Interviewer: The target is a DUF2383 domain-containing protein from Halobacteriovoraceae: MSITDKLNPVEFSDGSNQDLTTILKGEISAKEAYDQVMSQVDDSPEIERLKSMKKDHEEAVEFWKKQSRVKGNVPTSSSSIWGTIVKSFVGTSKILGDEKALEALKRGEEHGLSIYKDMLKSDLISDLQKVEITNRFIPNQKKHIESVNALIKLQ

The starting design is a 65-residue minibinder: MSKKKLKKKIKKKIEIKALEKAKKKIKKLLKKVKKKNDDDNKSDIEFLNLILDIIDFLKEMVEKE

Predicted starting complex, target first:
Amino acid sequence: MSITDKLNPVEFSDGSNQDLTTILKGEISAKEAYDQVMSQVDDSPEIERLKSMKKDHEEAVEFWKKQSRVKGNVPTSSSSIWGTIVKSFVGTSKILGDEKALEALKRGEEHGLSIYKDMLKSDLISDLQKVEITNRFIPNQKKHIESVNALIKLQ
Amino acid sequence: MSKKKLKKKIKKKIEIKALEKAKKKIKKLLKKVKKKNDDDNKSDIEFLNLILDIIDFLKEMVEKE
């Protein structure tokens, strides 16, 4: 039996940051994905929409970093994984073009929305965190999906 | 086949090849993560599976035109 089969033990209920680690890594990844797409897009109105969405993800990163520090952990394990992902997608993104890059962004935002909805069901997420998810982060995800979809239609 | 259709076919092959190369790199990384037996393996595995899903979706888009 591998140790991974026991990643949800009750003894981690107070100190568990699995949901926080997942969402923090997801928000950092989203910020980086917007940076990659913005480096490709030449149109000024599209850049401003992308900047606005990136800023929302930056603010989410800062929020979840603070929540992670309250639990005593800063997630650092994903930096080499992220570096490999970035290298894999830089050349591919330029080859595929803007429409497919935007489709990838949209799919990532849909995944982030799903993660936030699941966090609302978790007993490990505080009431304060659930208020922020409900009133800020879920509305942001939905707004981003709509905005990215509009940009896709312009392609 | 017109020259326009030939160029599109070549572009499609290049795009599919790039996506397959990226997928291979992500699968290799996924194997490494699974072998580490790390406490945050689960979040890394979920993220890498999302990336593989996105790559497969993009491949379908390219194949469909």
């Amino acid at each position: 039996m591998s140790i991974t089969d026991k990643l949800n033990p009750v003894e981690f209920s107070d100190g568990s940051n699995q949901d926080l680690t997942t969402i923090l890594k997801g928000e950092i990844s989203a910020k980086e994905a917007y940076d990659q797409v913005m480096s490709q897009v030449d149109d000024s109105p599209e850049i401003e929409r992308l900047k606005s969405m990136k800023k929302d993800h930056e603010e989410a990163v800062e929020f979840w970093k603070k929540q992670s520090r309250v639990k005593g952990n800063v997630p650092t394990s994903s930096s080499s994984i992220w570096g490999t992902i970035v290298k894999s997608f830089v050349g591919t993104s330029k080859i595929l073009g803007d429409e497919k890059a935007l489709e990838a962004l949209k799919r990532g935002e849909e995944h982030g929305l799903s993660i936030y909805k699941d966090m609302l069901k978790s007993d490990l997420i505080s009431d304060l965190q659930k208020v922020e998810i409900t009133n800020r982060f879920i509305p942001n995800q939905k707004k981003h999906i709509e905005s990215v979809n509009a940009l896709i239609k312009l392609q | 086949m017109s020259k326009k259709k030939l160029k599109k076919k070549i572009k499609k092959k290049i795009e599919i090849k790039a996506l397959e190369k990226a997928k291979k790199k992500i699968k290799k990384l996924l194997k490494k993560v699974k072998k580490k037996n790390d406490d945050d393996n689960k979040s890394d595995i979920e993220f890498l599976n999302l990336i593989l899903d996105i790559i497969d979706f993009l491949k379908e888009m390219v194949e469909k035109e």

Where do they meet?

Designer: The binder's two helices lie against a mostly helical site. The target offers a hydrophobic stretch including Ile81, Trp82, Ile85 and Leu96, plus polar residues such as Lys25, Lys100, Arg107 and His111. All structures and binding effects here are computed predictions, not experimental measurements.

Interviewer: What does changing the binder's phenylalanine 47 to alanine do?

Designer: Phe47, in the second helix, rests against the target's Ser29, Trp82 and Ile85. The mutant is predicted to bind more weakly, so the starting design stays. Alanine reaches only Trp82, probably leaving hydrophobic surface uncovered. The binder's Asp53 also loses its salt bridge to target Arg107.

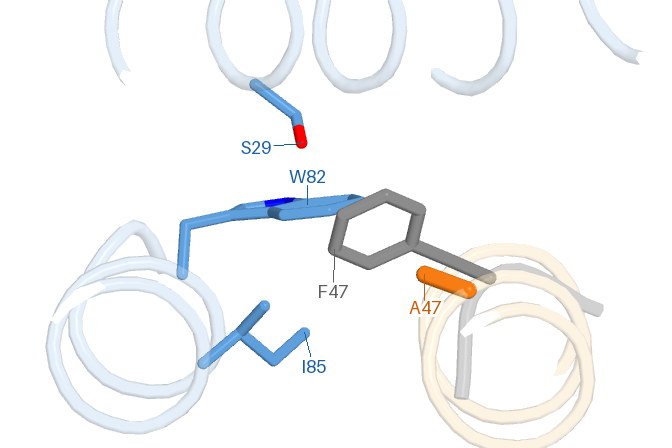
Phenylalanine 47 to alanine, with the old side chain gray, the new one orange, and target Ser29, Trp82 and Ile85 blue. Each close-up shows one of several predicted models, with close polar atoms joined by dashes; only those that persist from model to model count as bonds in the text.

Interviewer: And isoleucine 54 to lysine?

Designer: Ile54, further along that helix, lies against target Ala104 and Arg107. The predicted effect is strongly negative, and the replacement is dropped. The binder can no longer be placed reliably, so its contacts are unknown. Plausibly, a positive charge is unwelcome in a nonpolar spot beside arginine.

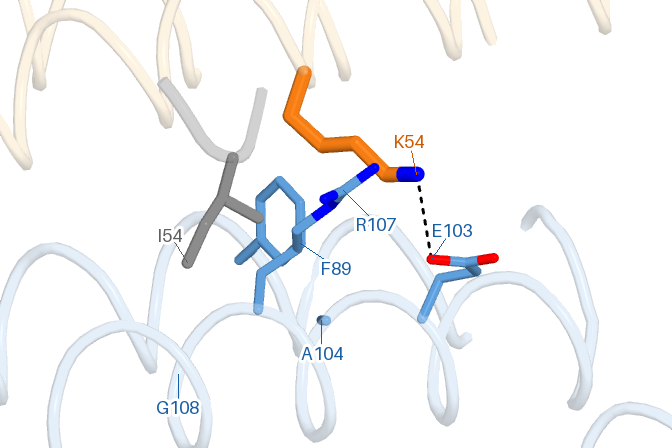
Isoleucine 54 to lysine, near target Phe89, Glu103, Ala104, Arg107 and Gly108.

Interviewer: What about glutamate 15 to glutamine together with phenylalanine 47 to leucine?

Designer: Glu15, in the first helix, touches target Leu96, while Phe47 meets target Ser29, Trp82 and Ile85. Predicted affinity increases, making this mutant the current lead. Leu47 keeps those partners, and Gln15 touches target Ile95 and Leu96, hydrogen bonding to the Ile95 backbone. An amide can donate a hydrogen bond where a carboxylate cannot, which may help, but neither replacement can be credited alone.

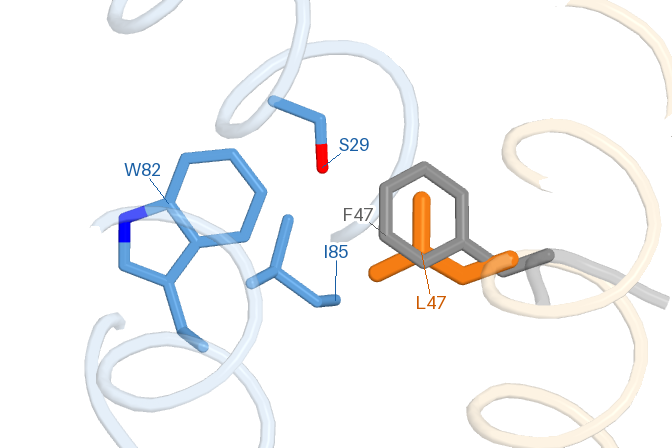
Phenylalanine 47 to leucine, beside target Ser29, Trp82 and Ile85.

Interviewer: How does glutamate 65 to glutamine fare?

Designer: Glu65, at the binder's tip, forms a salt bridge with target Lys100 in the current lead. Predicted affinity is essentially unchanged, so glutamate stays. Glutamine hydrogen bonds to the same lysine, perhaps an adequate substitute.

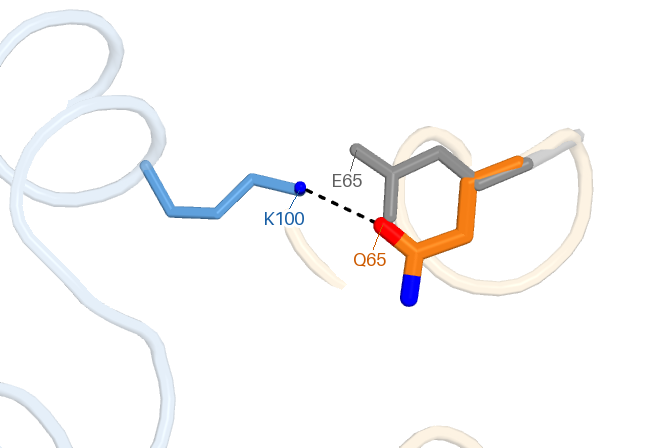
Glutamate 65 to glutamine, with target Lys100.

Interviewer: And methionine 61 to leucine?

Designer: Met61, late in the second helix, leans on target Lys100 and Glu103. This replacement is predicted to boost binding and joins the current lead. Leucine keeps both partners and, being less flexible, may settle against their aliphatic stems at lower cost. Hydrogen bonds also appear from binder Gln15 to the target's Leu96 backbone, and from binder Glu46 to target Thr22.

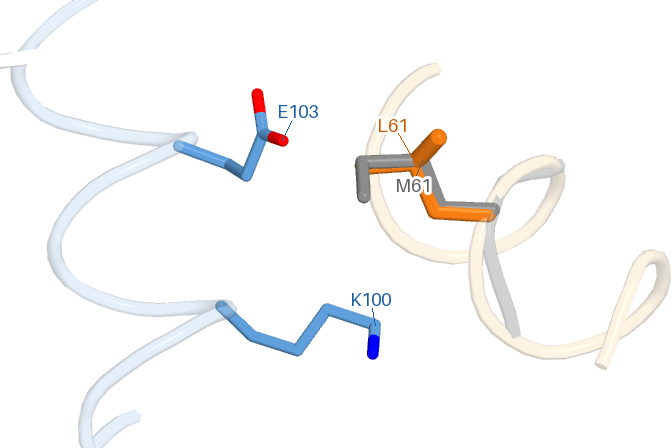
Methionine 61 to leucine, beside target Lys100 and Glu103.

Interviewer: What happens with lysine 42 to proline?

Designer: Lys42, early in the second helix, touches target Gln18. The predicted effect is neutral, and lysine stays. Proline keeps that contact, while packing elsewhere shows both gains and a loss. Proline often disrupts helices, but is probably tolerated this close to the start of one.

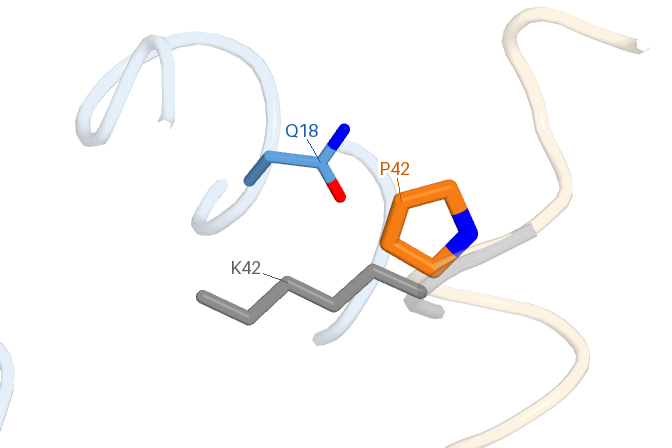
Lysine 42 to proline, with target Gln18.

Interviewer: And alanine 22 to phenylalanine?

Designer: Ala22, in the first helix, only grazes target Ser88 and Thr92. The mutant is predicted to bind about equally well and is set aside. The ring reaches target Ser88, Phe89 and Thr92, but binder Glu46 loses its hydrogen bond to target Thr22. The added packing seems to bring no net benefit.

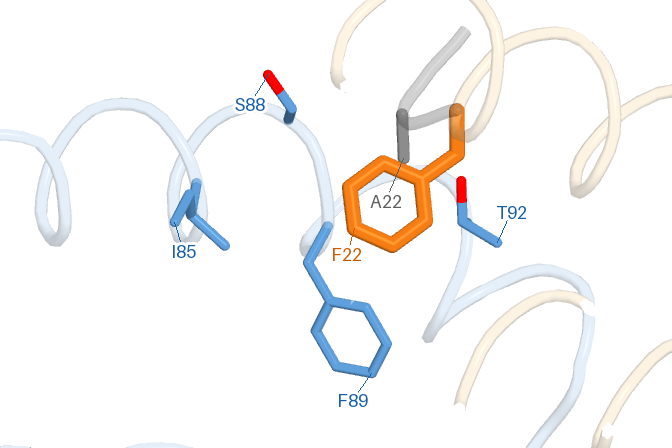
Alanine 22 to phenylalanine, near target Ile85, Ser88, Phe89 and Thr92.

Interviewer: What about leucine 50 to isoleucine?

Designer: Leu50, midway along the second helix, sits against target His111. The predicted effect is positive, and this becomes the current lead. Isoleucine keeps that contact, while binder Asp53 now also touches His111 and binder Leu58 reaches target Glu103. Branching nearer the backbone may seat this part of the helix more snugly.

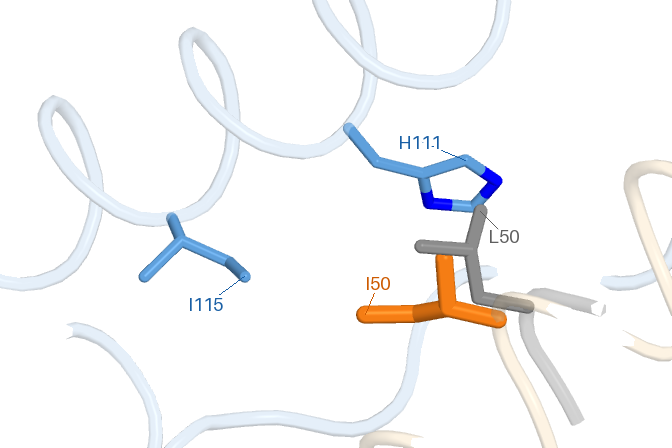
Leucine 50 to isoleucine, beside target His111 and Ile115.

Interviewer: How about serine 43 to alanine?

Designer: Ser43, in the second helix, hydrogen bonds to target Thr21 and Lys25 and touches Thr22. Predicted affinity holds steady, so serine remains. Alanine loses those bonds but still touches both threonines, and its backbone hydrogen bonds to target Gln18, which may compensate.

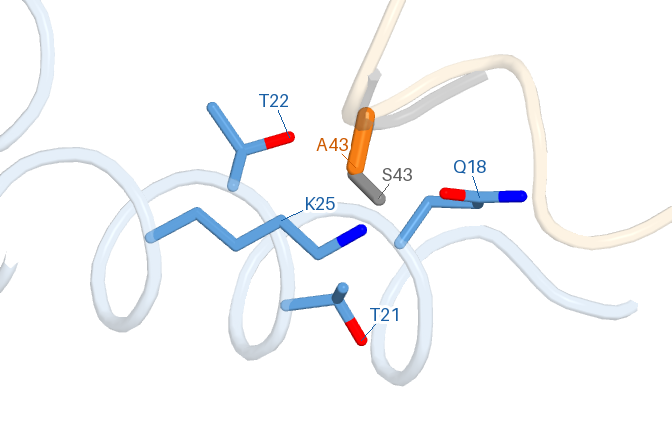
Serine 43 to alanine, among target Gln18, Thr21, Thr22 and Lys25.

Interviewer: And isoleucine 14 to lysine?

Designer: Ile14, in the first helix, just brushes target Ile95. Predicted binding hardly moves, and isoleucine stays. Lysine is equally peripheral, so its charge can probably remain in water, although binder Leu47 loses contact with target Ile85.

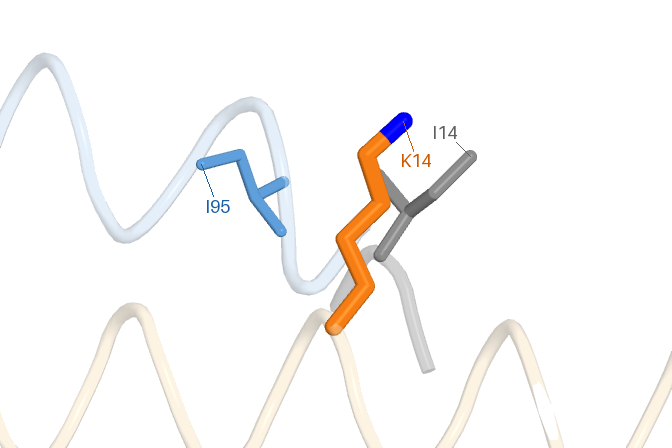
Isoleucine 14 to lysine, with target Ile95.

Interviewer: What does isoleucine 50 to tryptophan do?

Designer: Ile50 rests on target His111. Tryptophan is predicted to diminish binding, so the current lead stands. The ring touches target Thr22, His111 and Ile115, and further contacts appear elsewhere, so the contacts alone don't explain the decline. Its bulk may fit awkwardly where a compact side chain sits comfortably.

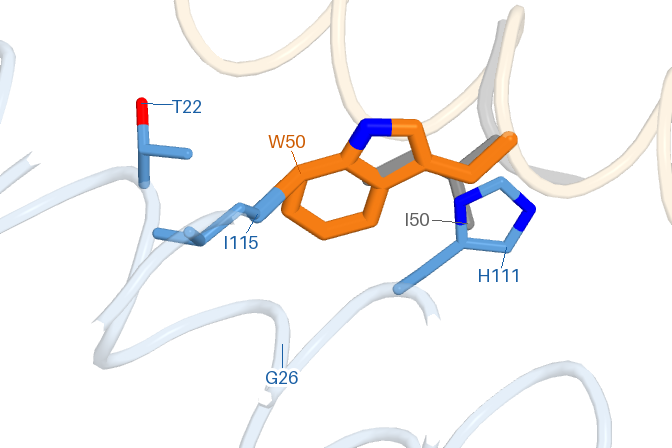
Isoleucine 50 to tryptophan, among target Thr22, Gly26, His111 and Ile115.

Interviewer: And aspartate 39 to glutamate?

Designer: Asp39, in the loop between the helices, has no lasting contact with the target. The predicted effect is negligible, and aspartate stays. Glu39 makes a backbone hydrogen bond to target Gln18, apparently worth little.

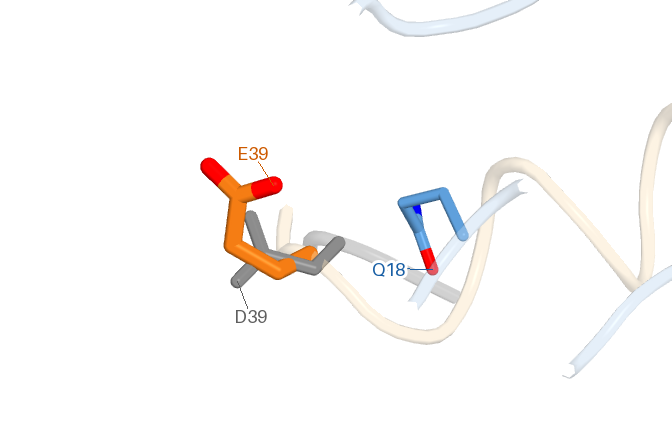
Aspartate 39 to glutamate, with target Gln18.

Interviewer: What about lysine 24 to alanine?

Designer: Lys24, in the first helix, has no regular partner on the target. Predicted affinity stays level, and lysine is kept. Alanine has no partner either, which likely explains the indifference.

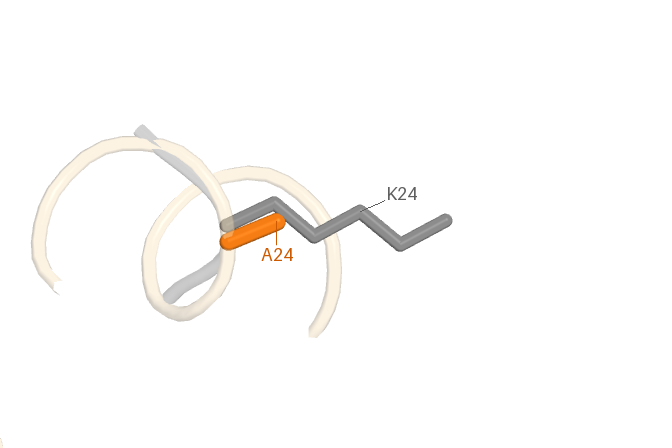
Lysine 24 to alanine, with no target residue close enough to show.

Interviewer: Suppose alanine 22 to phenylalanine is combined with aspartate 39 to glutamate?

Designer: Ala22 skims target Ser88 and Thr92, and Asp39 has no stable contact. The pair is predicted to match the current lead and is not adopted. Phe22 covers target Ser88, Phe89 and Thr92, while Glu39 finds no steady partner. Binder Gln15 lets go of target Ile95, and binder Val33 of target Ile81, possibly offsetting the added packing.

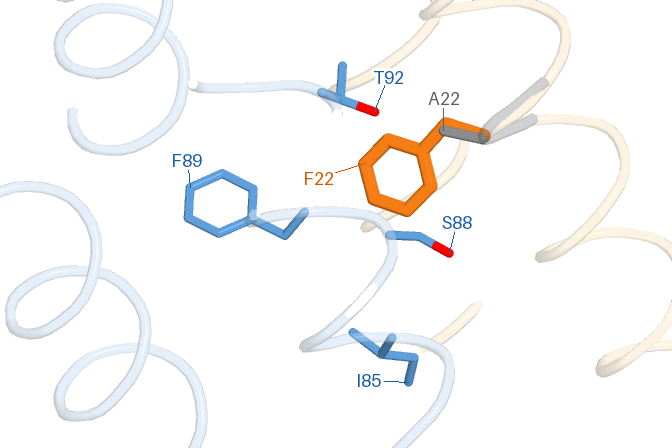
Alanine 22 to phenylalanine in the double mutant, near target Ile85, Ser88, Phe89 and Thr92.

Interviewer: And isoleucine 51 to valine?

Designer: Ile51, in the second helix, presses against target Ile85. Predicted binding is much the same, so isoleucine remains. The shorter valine scarcely reaches Ile85, but binder Ile26 now touches it, perhaps making up the difference.

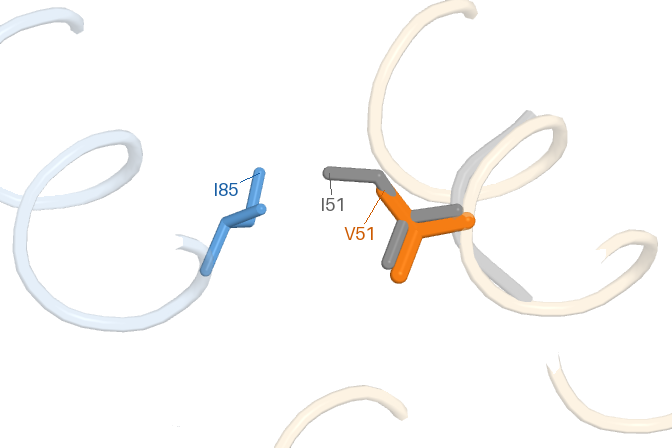
Isoleucine 51 to valine, beside target Ile85.

Interviewer: What about aspartate 44 to tyrosine with glutamate 46 to phenylalanine?

Designer: Both are in the second helix. Asp44 forms a salt bridge with target Lys25 and touches Ile81, while Glu46 hydrogen bonds to target Thr22. The predicted effect is neutral, and neither is kept. Tyr44 lies against target Lys25, Ile81 and Trp82, and Phe46 against target Phe12, Asn17, Thr22 and Ile115. Binder Asp40 takes over the salt bridge. Polar bonds seem to be traded about evenly for aromatic packing.

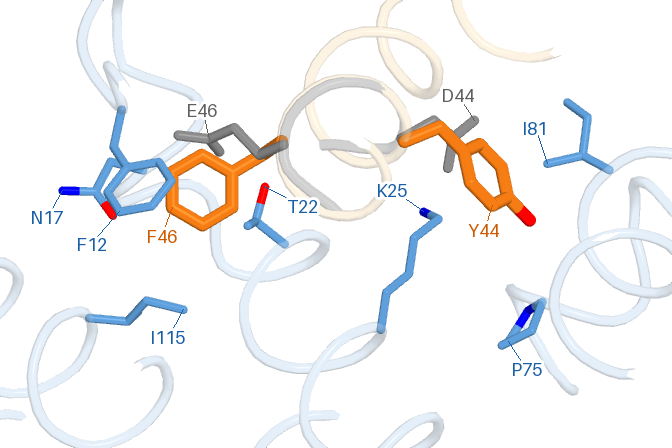
Aspartate 44 to tyrosine and glutamate 46 to phenylalanine, with target residues including Phe12, Thr22, Lys25 and Ile81.

Interviewer: How does alanine 22 to phenylalanine fare alone, now that the binder carries Ile50?

Designer: Ala22 still makes only glancing contact with target Ser88 and Thr92. Predicted affinity is again about the same, and alanine stays. The ring meets both and target Phe89, while binder Leu47 slips off target Ile85, suggesting that packing is merely redistributed.

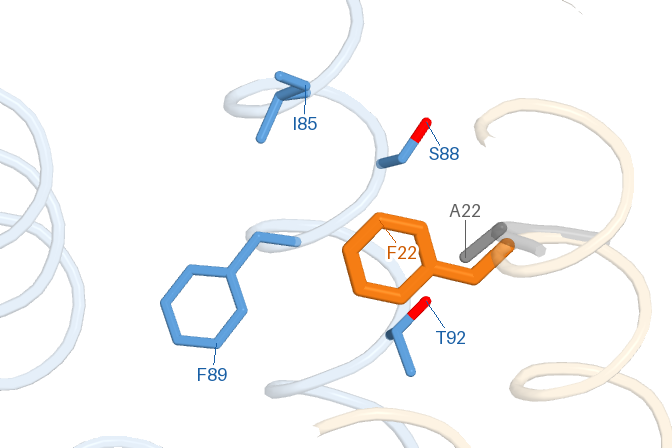
Alanine 22 to phenylalanine, beside target Ile85, Ser88, Phe89 and Thr92.

Interviewer: And alanine 22 to leucine with aspartate 40 to glutamate?

Designer: Ala22 lightly touches target Ser88 and Thr92, and Asp40, at the start of the second helix, meets Thr76 in a target loop. Predicted binding shows no real change, so neither is retained. Leu22 contacts target Ser88, Phe89 and Thr92, while Glu40 has no lasting partner. Binder Val62 gains target Lys100 and binder Leu47 loses target Ile85, so gains and losses may cancel.

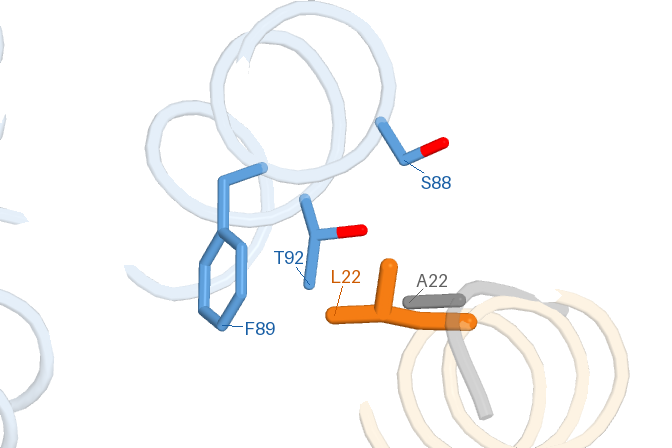
Alanine 22 to leucine, near target Ser88, Phe89 and Thr92.

Interviewer: Which design comes out best overall?

Designer: The one carrying glutamate 15 to glutamine, phenylalanine 47 to leucine, leucine 50 to isoleucine and methionine 61 to leucine. It is predicted to bind far more tightly than the start, with a confidently modelled interface.

Its sequence is: MSKKKLKKKIKKKIQIKALEKAKKKIKKLLKKVKKKNDDDNKSDIELLNIILDIIDFLKELVEKE

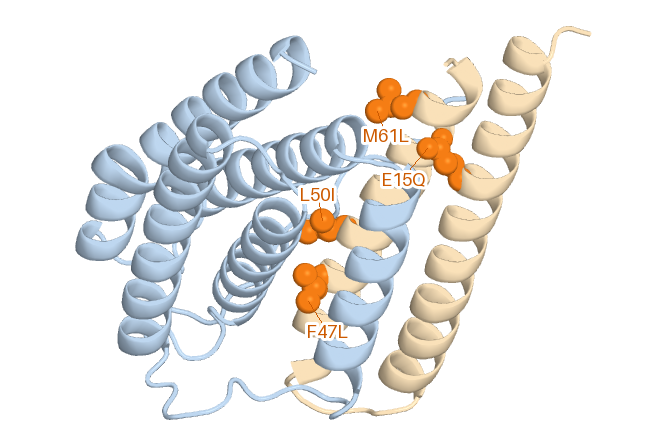
The final complex, with the target pale blue, the binder pale orange and side chains that differ from the start as orange spheres.

Interviewer: So what does this target want from a binder?

Designer: The predictions favor medium-sized aliphatic side chains along the binder's second helix: Leu47 against target Trp82 and Ile85, Ile50 against target His111, Ile54 against target Ala104 and Arg107, and Leu61 against target Lys100 and Glu103. Around them, binder Asp44 and Asp53 pair with target Lys25 and Arg107. Binder Gln15 hydrogen bonds to the target backbone at Ile95 and Leu96, though its predicted benefit is seen only together with Leu47.

They disfavor shrinking binder position 47 to alanine, enlarging 50 to tryptophan and, above all, putting lysine at 54. Larger side chains at 22, or at 44 and 46 together, add contacts without raising predicted affinity, so fit along the existing interface appears to matter more than extending it.